The target is bacterial 2-C-methyl-D-erythritol 2,4-cyclodiphosphate synthase.

Target sequence: MTRVGFGFDVHPFADRRKLVLGGVEVAHPRGLAGHSDADVLSHAVADALLGAAGEGDLGQHFPASEPRWKGCSSLVFLEAIREILNRGGFRIVNVDCTVVAERPKVLPYVGAIRESLGRTLGIEAARIGVKGKTCEGLGAIGREEGMAAYAVALLEARKEPIGGGGQLRKAPRKGRVSTGARRT

Starting binder: MRSLTPSERLQVYVDAVQVARESDPGEDPDTIRRRNARRAIRELGLSEDLAEEMVEFIEDAGRSIIPN

Computed backbone of the complex, before any changes:
């Protein structure tokens, strides 16, 4: 059984804040306003994952009114969501994202963002798409008042074959094993 | 008695990460577990039974939470 979720978030720019997207600091004169680290991309991903699981959105679980979440890294929220999904018998298949802003350009950071989100969610960076778009000068984002992010996540139920059925994974490219320690 | 809700599990995970990051790297794991249980009772309002369930959840997840 597969499930799809969608996430959307938007934040205004704020002075004297660093800009964080997918846990990656992005060079820009302003960051985003918010009660956490205001990582708009990670928030959209969180909402997509929660939505796919039928668990509402990030704000329902970490209300802005609660001071203890203030300044918290959004990657920690994603780690928590990953653990809940694992306990619920889901695996994350892929996540696809779009950041909407006139500036900064996201392209130079796409690789780092994919790696950061992939490590956090426990999936290969190749399963994470990150794209940037502008509003073409239209509206509040086109006037550089803030930025938005969209995310789509696909989950699937882990198959628990009775009697340990065949495992169809492509052969591990790396011999075995493995490899400068790590994880399997 | 009741089980932890999904929201409580998410919040417990985030709190446990915070406790682990605030702890000394060599600190005894049992001390960290007791600190988590006390926070659950005092700050989240959990009963002792739910605080034990929280500790169990953290231990099951905690291969990634507890500092190396």
């Amino acid at each position: 059984m597969t499930r799809v979720g969608f996430g959307f978030d938007v934040h205004p720019f704020a002075d004297r804040r660093k800009l964080v997207l997918g846990g990656v600091e992005v060079a820009h004169p302003r960051g985003l306003a918010g009660h956490s680290d205001a990582d708009v991309l990670s928030h959209a991903v969180a909402d997509a994952l929660l939505g796919a699981a039928g668990e509402g959105d990030l704000g329902q679980h970490f209300p802005a009114s609660e001071p203890r979440w203030k300044g918290c890294s959004s990657l920690v929220f994603l780690e928590a969501i990953r653990e809940i999904l694992n306990r619920g018998g889901f695996r994350i298949v892929n996540v696809d994202c779009t950041v909407v802003a006139e500036r900064p350009k996201v392209l130079p950071y796409v690789g780092a963002i994919r790696e950061s989100l992939g490590r956090t969610l426990g999936i290969e960076a190749a399963r994470i798409g990150v794209k940037g778009k502008t509003c073409e000068g239209l509206g509040a984002i086109g006037r550089e008042e803030g930025m938005a992010a969209y995310a789509v996540a696909l989950l699937e139920a882990r198959k628990e074959p009775i009697g340990g059925g065949g495992q169809l994974r492509k052969a591990p490219r790396k011999g075995r094993v493995s490899t400068g320690a790590r994880r399997t | 008695m009741r089980s932890l809700t999904p929201s409580e599990r998410l919040q417990v995970y985030v709190d446990a990460v915070q406790v682990a990051r605030e702890s000394d790297p060599g600190e005894d794991p049992d001390t960290i577990r007791r600190r988590n249980a006390r926070r659950a009772i005092r700050e989240l309002g959990l009963s002792e039974d739910l605080a034990e369930e929280m500790v169990e959840f953290i231990e099951d997840a905690g291969r990634s939470i507890i500092p190396n």

Everything said here about structures and binding is computed rather than measured.

## Candidate 1

In the starting binder, the current lead, Leu10 nestles among target His61, Phe62, Ala80, Ile81 and Ile84, Val17 touches target Val76, and loop residue Gly26 has no steady partner. If we make L10F+V17I+G26D, do we lose affinity?

Prediction: Yes, modelled affinity falls, and no reliable binding pose emerges. Phenylalanine may be too bulky for the leucine's site, though any of the three could be responsible.

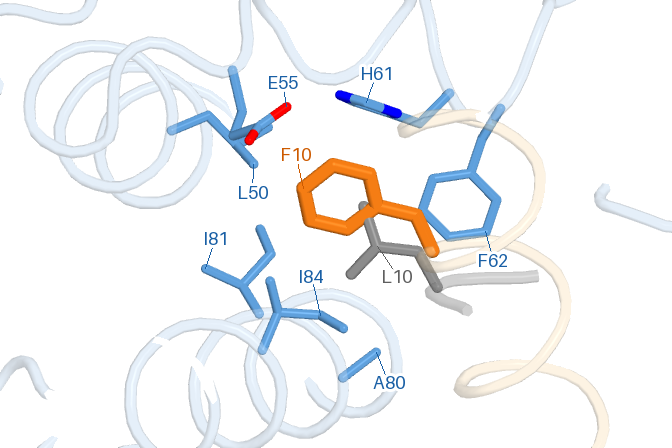
L10F overlaid on the lead's pose near target Phe62, Ile81 and Ile84, with the old side chain gray, the new orange and target residues blue. The close-ups each come from a single predicted structure, whose polar contacts are dashed; the text goes by what most predictions agree on, which may be fewer bonds.

## Candidate 2

Binder Gln11 hydrogen-bonds to target Arg68 and the His61 backbone, while Val14 lies against target Phe62, Trp69, Val76 and Phe77. Imagine the current lead with Q11I+V14M. How would its affinity compare?

Prediction: Much lower expected affinity, with no dependable placement. Isoleucine cannot make glutamine's side-chain hydrogen bonds, and methionine may crowd the aromatic cluster.

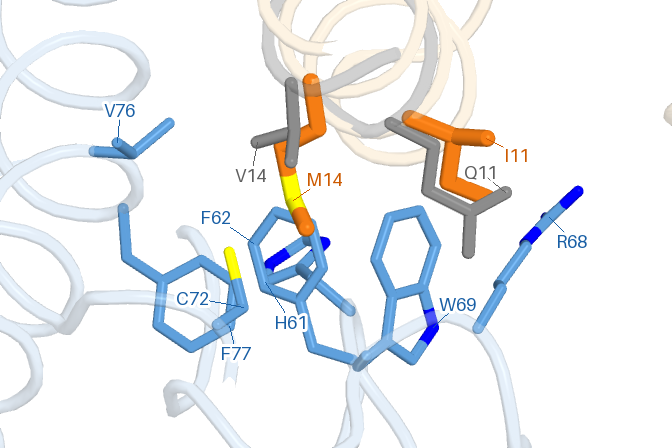
Q11I+V14M overlaid near target His61, Phe62, Trp69 and Phe77.

## Candidate 3

On the binder's first helix, Ser7 hydrogen-bonds to target His61, Tyr13 covers target Glu79, Ala80 and Glu83, and Val17 meets target Val76. If S7Q+Y13F+V17I were built, would it beat the current lead?

Prediction: Probably not; it is expected to fall far short. Its pose is uncertain. Glutamine may be too long to reproduce serine's bond, but its effect is not isolated.

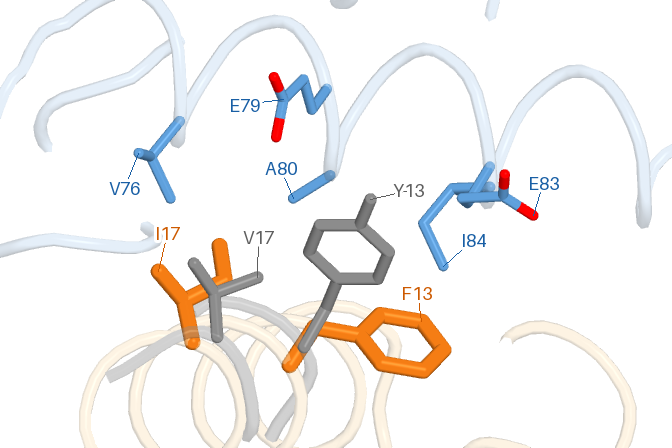
Y13F+V17I overlaid near target Val76, Glu79, Ala80 and Glu83.

## Candidate 4

Phe57, on the binder's third helix, rests on target Ile84 and Arg87. If we make F57I, do we lose affinity?

Prediction: No, predicted affinity rises greatly, and this becomes the current lead. Ile57 has no steady target contact, but the binder shifts. Its Arg9 gains a salt bridge to target Glu83 and its Glu43 a backbone hydrogen bond with target Arg68, while its Asp15 loses a bridge to that arginine. The benefit plausibly comes from repositioning.

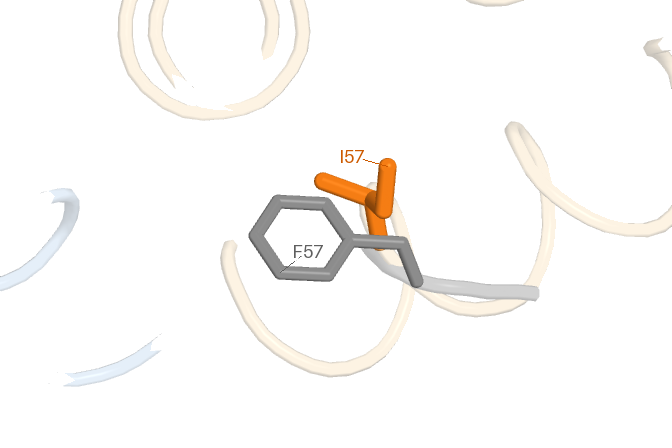
F57I, with the old binder overlaid on the new pose and no target residue close enough to draw.

## Candidate 5

Binder Tyr13 now hydrogen-bonds to target Glu79, and Val14 still sits against the target's aromatic cluster. Imagine a version differing only by Y13N+V14W. How would it compare?

Prediction: Far weaker predicted binding, without a trustworthy pose. Tryptophan probably overfills a site suited to valine, and asparagine gives up the ring's packing surface.

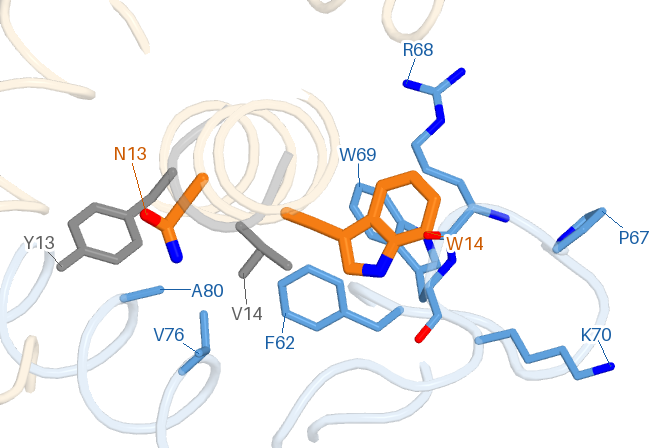
Y13N+V14W overlaid near target Phe62, Trp69, Val76 and Ala80.

## Candidate 6

Asp60, on the binder's third helix, lies near the similarly charged target Glu83. Assuming D60R were built, would it outdo the current lead?

Prediction: Probably not; modelled binding is far weaker. Arg60 forms a salt bridge with target Glu83, but binder Arg9 loses its own. The arginines may compete on a surface that also carries the positive target Arg87.

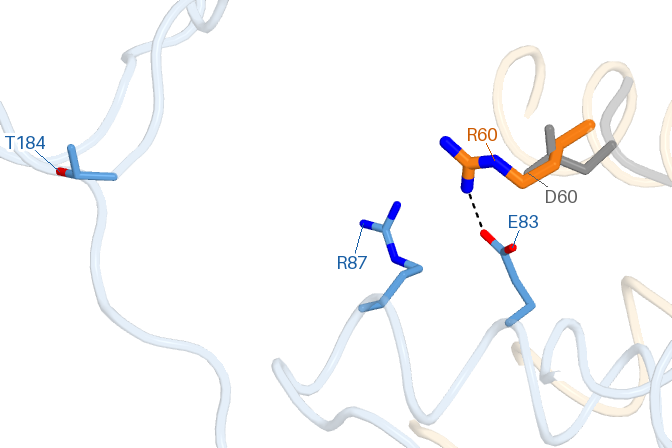
D60R beside target Glu83 and Arg87.

## Candidate 7

Binder Arg9 pairs with target Glu83 and leans on Ile84 and Arg87, while Glu43, on the second helix, pairs with target Arg68. Does making R9L+E43Q cost affinity?

Prediction: Yes, computed affinity drops sharply, and the binder cannot be placed reliably. Both substitutions remove a charge used in a salt bridge, a likely cause, though their shares are unknown.

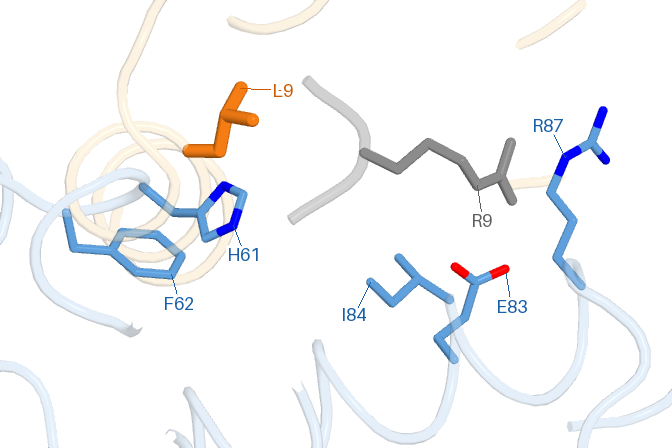
R9L overlaid near target Glu83, Ile84 and Arg87.

## Candidate 8

Binder Pro6 touches target Glu55, Ile57 has no steady partner, and Asp60 is near target Glu83. Picture the current lead with P6N+I57F+D60R. How would its affinity compare?

Prediction: Much lower predicted affinity. In a shifted pose, Asn6 hydrogen-bonds to target Glu55 and Phe57 meets target Arg87. Binder Arg60 also approaches that arginine, and binder Arg9 loses its bridge. Repulsion may contribute, consistent with D60R faring poorly alone.

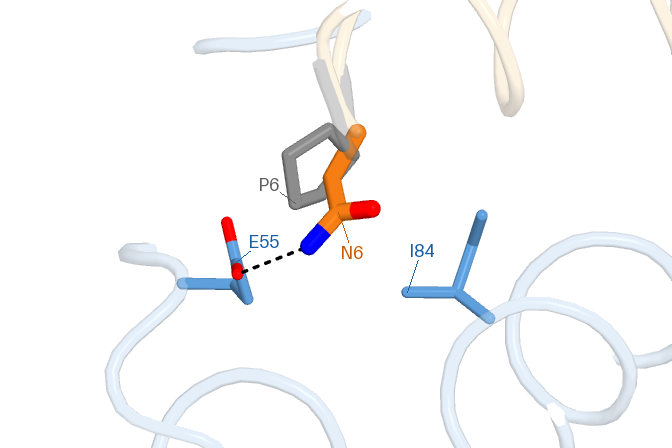
P6N beside target Glu55 and Ile84.

## Candidate 9

Pro6, early in the binder's first helix, touches target Glu55, while Asn36 on the second makes no lasting contact. Would a P6N+N36V variant beat the current lead?

Prediction: Most likely, yes; modelled binding improves, and both substitutions carry forward. Asn6 hydrogen-bonds to target Glu55 and reaches Ile84, although binder Arg9 loses its salt bridge. Val36 stays off the target, so the new bond is the more visible explanation, but an effect on helix stability remains possible.

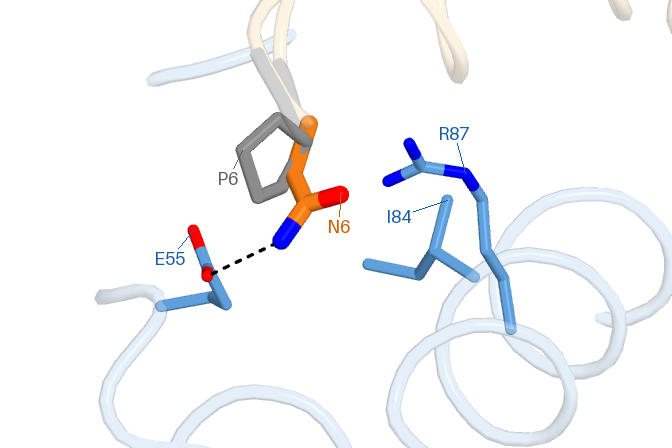
P6N with target Glu55, Ile84 and Arg87.

## Candidate 10

Binder Ile57 lacks a steady partner, whereas loop residue Ile66 lies against target Leu75, Val76, Glu79 and Thr120. If we make I57F+I66V, do we lose affinity?

Prediction: Yes, expected affinity falls. The pose moves and Phe57 meets target Arg87, but Val66 disengages and binder Leu44 loses its packing on target Arg68 and Trp69. The shorter loop side chain may no longer reach its patch, though either substitution could drive the movement.

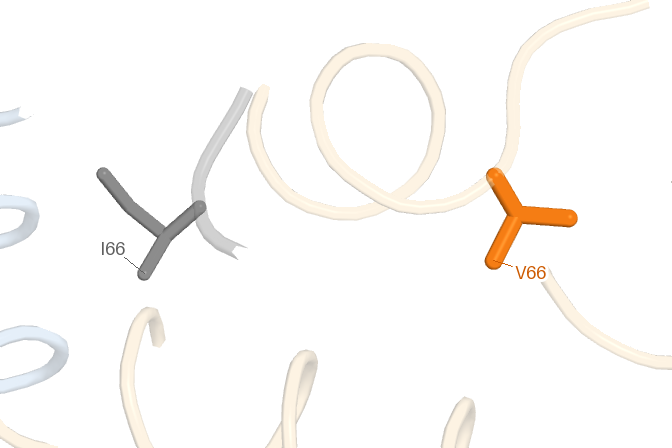
I66V, with the old binder overlaid on the new pose and no target residue within drawing range.

## Candidate 11

Binder Tyr13 hydrogen-bonds to target Glu79, Asp15 grazes target Trp69, and Ile57 remains unengaged. Imagine adding Y13F+D15L+I57F. How would affinity compare?

Prediction: Higher predicted affinity, making this the current lead. Phe13 loses the hydrogen bond but still covers target Glu79, Ala80 and Glu83, and Leu15 only brushes target Trp69. The binder shifts, bringing its Phe57 and Ala61 onto target Glu83, and its Phe57 and Arg9 onto target Ile84. Added packing may outweigh the lost hydrogen bonds, but no single substitution can take the credit.

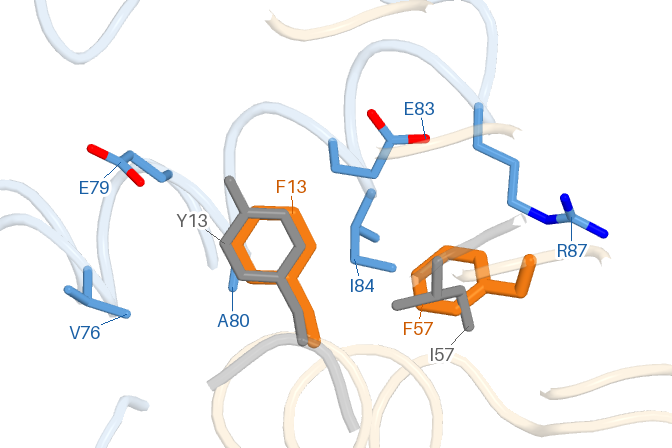
Y13F+I57F with target Glu79, Ala80, Glu83 and Ile84.

## Candidate 12

Binder Leu10 occupies the hydrophobic site around target Phe62 and Ile81, and Arg21 skims target Val76. If built, would L10D+R21K bind better than the current lead?

Prediction: Probably not; it is predicted to trail far behind, with no convincing pose. Burying aspartate's charge among nonpolar groups is the likelier problem, since the lysine is a conservative, peripheral change.

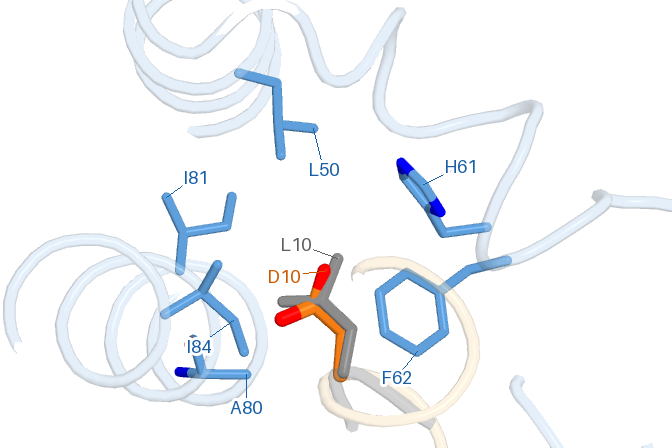
L10D overlaid near target Phe62, Ile81 and Ile84.

## Candidate 13

Leu44, on the binder's second helix, rests against target Arg68 and Trp69. If we make L44K, does affinity suffer?

Prediction: Yes, computed affinity declines. Lys44 keeps contact with target Trp69 and forms a salt bridge to Glu66, but sits near the positive Arg68. The pose shifts, and binder Glu43 loses its backbone hydrogen bond with that arginine. These costs apparently exceed the new bridge's value.

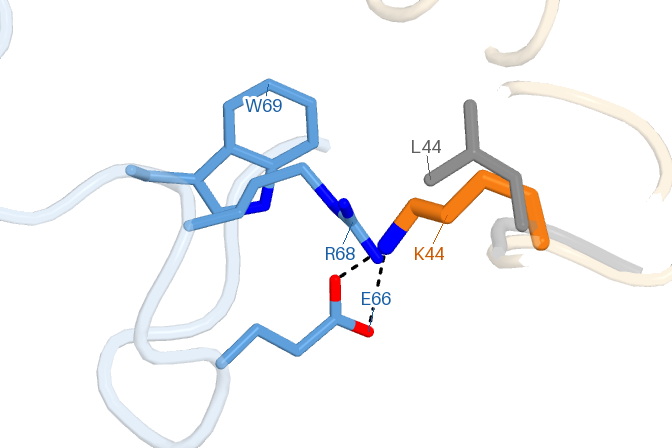
L44K near target Glu66, Arg68 and Trp69, with the old binder overlaid on the new pose.

## Candidate 14

Binder Ser7 bonds to target His61, Leu44 contacts target Arg68 and Trp69, and Ala61 touches target Glu83. Consider a version with S7R+L44V+A61V. How would it compare?

Prediction: Much weaker modelled binding. Arg7 hydrogen-bonds to the backbone of target Gln60 instead, and in the altered pose neither valine holds a target contact. Lost packing at both sites may contribute.

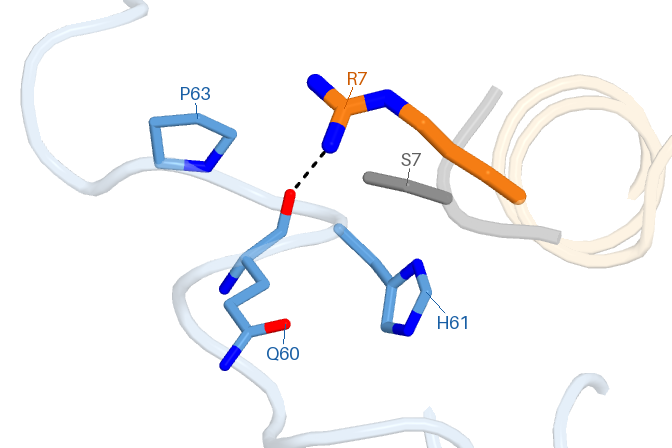
S7R beside target Gln60, His61 and Pro63.

## Candidate 15

Binder Arg9 lies along target Ile84 and Arg87, while Arg21 scarcely reaches target Val76. Assuming R9Q+R21L were built, would it surpass the current lead?

Prediction: Probably not; expected binding is far poorer, and the pose is unresolved. Glutamine may be too short to replace Arg9's packing, although R21L could also matter.

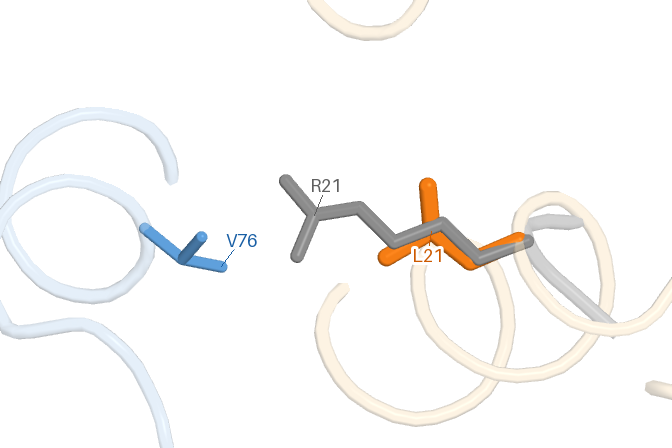
R21L overlaid near target Val76.

## Candidate 16

Binder Asn6 hydrogen-bonds to target Glu55, Leu10 fills its hydrophobic site, and Glu43 has a backbone hydrogen bond with target Arg68. If we make N6R+L10I+E43F, do we lose affinity?

Prediction: Yes, predicted affinity falls steeply. Arg6 forms a salt bridge to target Glu55 and Phe43 retains the backbone bond, but Ile10 misses target Ala80 and Ile81. Binder Phe57 and Ala61 also leave target Glu83. Isoleucine branches nearer the backbone than leucine and may fill the site less well.

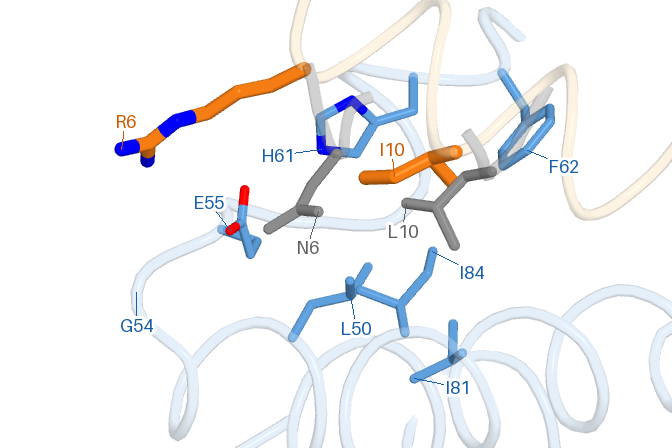
N6R+L10I with target Glu55, Phe62, Ile81 and Ile84.

## Candidate 17

Binder Phe13 spans target Glu79, Ala80 and Glu83. Imagine F13V as the only change. How would affinity compare?

Prediction: Lower computed affinity than the current lead. Val13 no longer reaches target Glu79, the pose shifts, and binder Phe57 loses contact with target Glu83. A broad ring seems to cover this helix better.

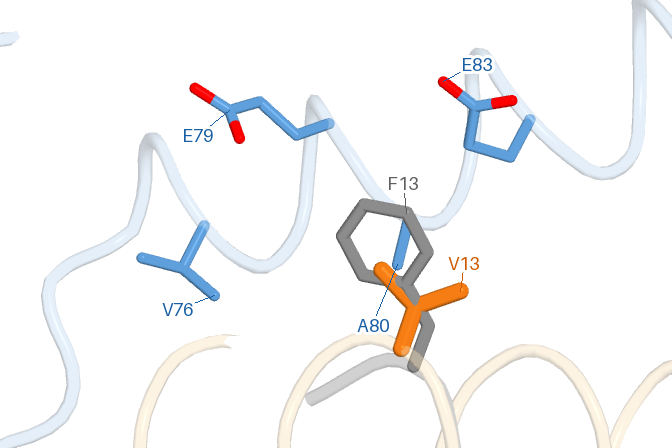
F13V beside target Glu79, Ala80 and Glu83.

## Candidate 18

Binder Arg9 touches target Ile84 and, despite their shared charge, Arg87. Would an R9E variant beat the current lead?

Prediction: Probably not; it is modelled to fall far short. Glu9 keeps contact with target Ile84 and forms a salt bridge to Arg87, yet the binder moves and its Phe57 leaves target Glu83. These contacts do not readily explain so large a loss.

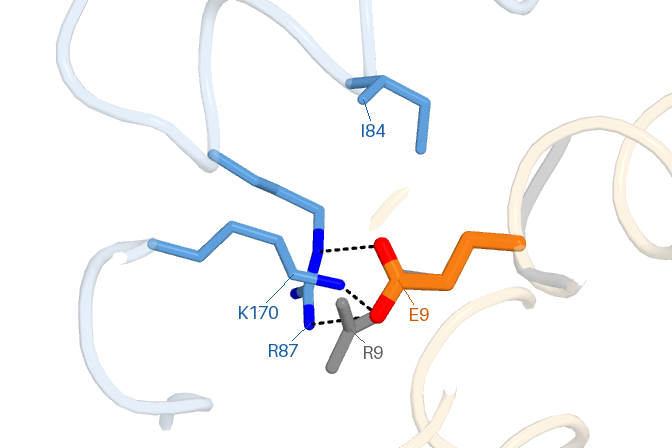
R9E near target Ile84, Arg87 and Lys170, with the old binder overlaid on the new pose.

## What the target wants

The best design is candidate 11, predicted to bind far better than the start. It carries P6N+Y13F+D15L+N36V, with position 57 back to phenylalanine.

Final sequence: MRSLTNSERLQVFVLAVQVARESDPGEDPDTIRRRVARRAIRELGLSEDLAEEMVEFIEDAGRSIIPN

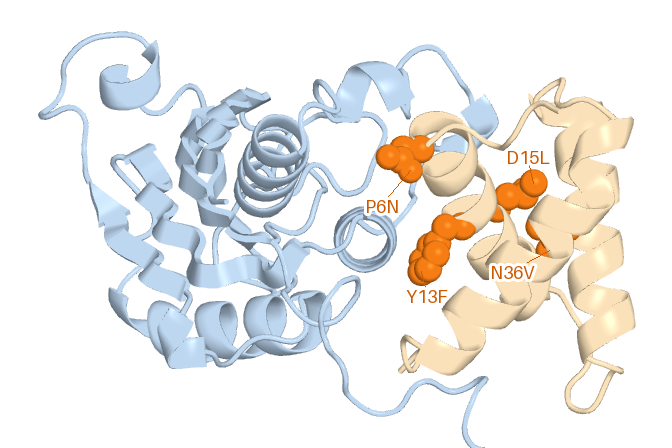
The final complex, with the target pale blue, the binder pale orange and side chains that differ from the start as orange spheres.

The predictions favor a closely fitted hydrophobic face on the binder's first helix: leucine at 10 against target Phe62, Ile81 and Ile84, an aromatic ring at 13 over target Ala80, and valines at 14 and 17 around target Val76. Beside it, they favor neutral hydrogen bonders, with Asn6 meeting target Glu55, and Ser7 and Gln11 meeting target His61. Binder Arg9 is preferred despite a positive neighbor, as is Leu44 against target Arg68 and Trp69. Whether position 57 does better with isoleucine or phenylalanine appears to depend on the accompanying substitutions.

Variants with a charged or reshaped residue at binder position 10, or more bulk at 14, are disfavored, though each carries other substitutions too. The predictions also discourage trading an established fit for a new salt bridge: D60R, L44K and R9E each make one, and each lowers modelled affinity.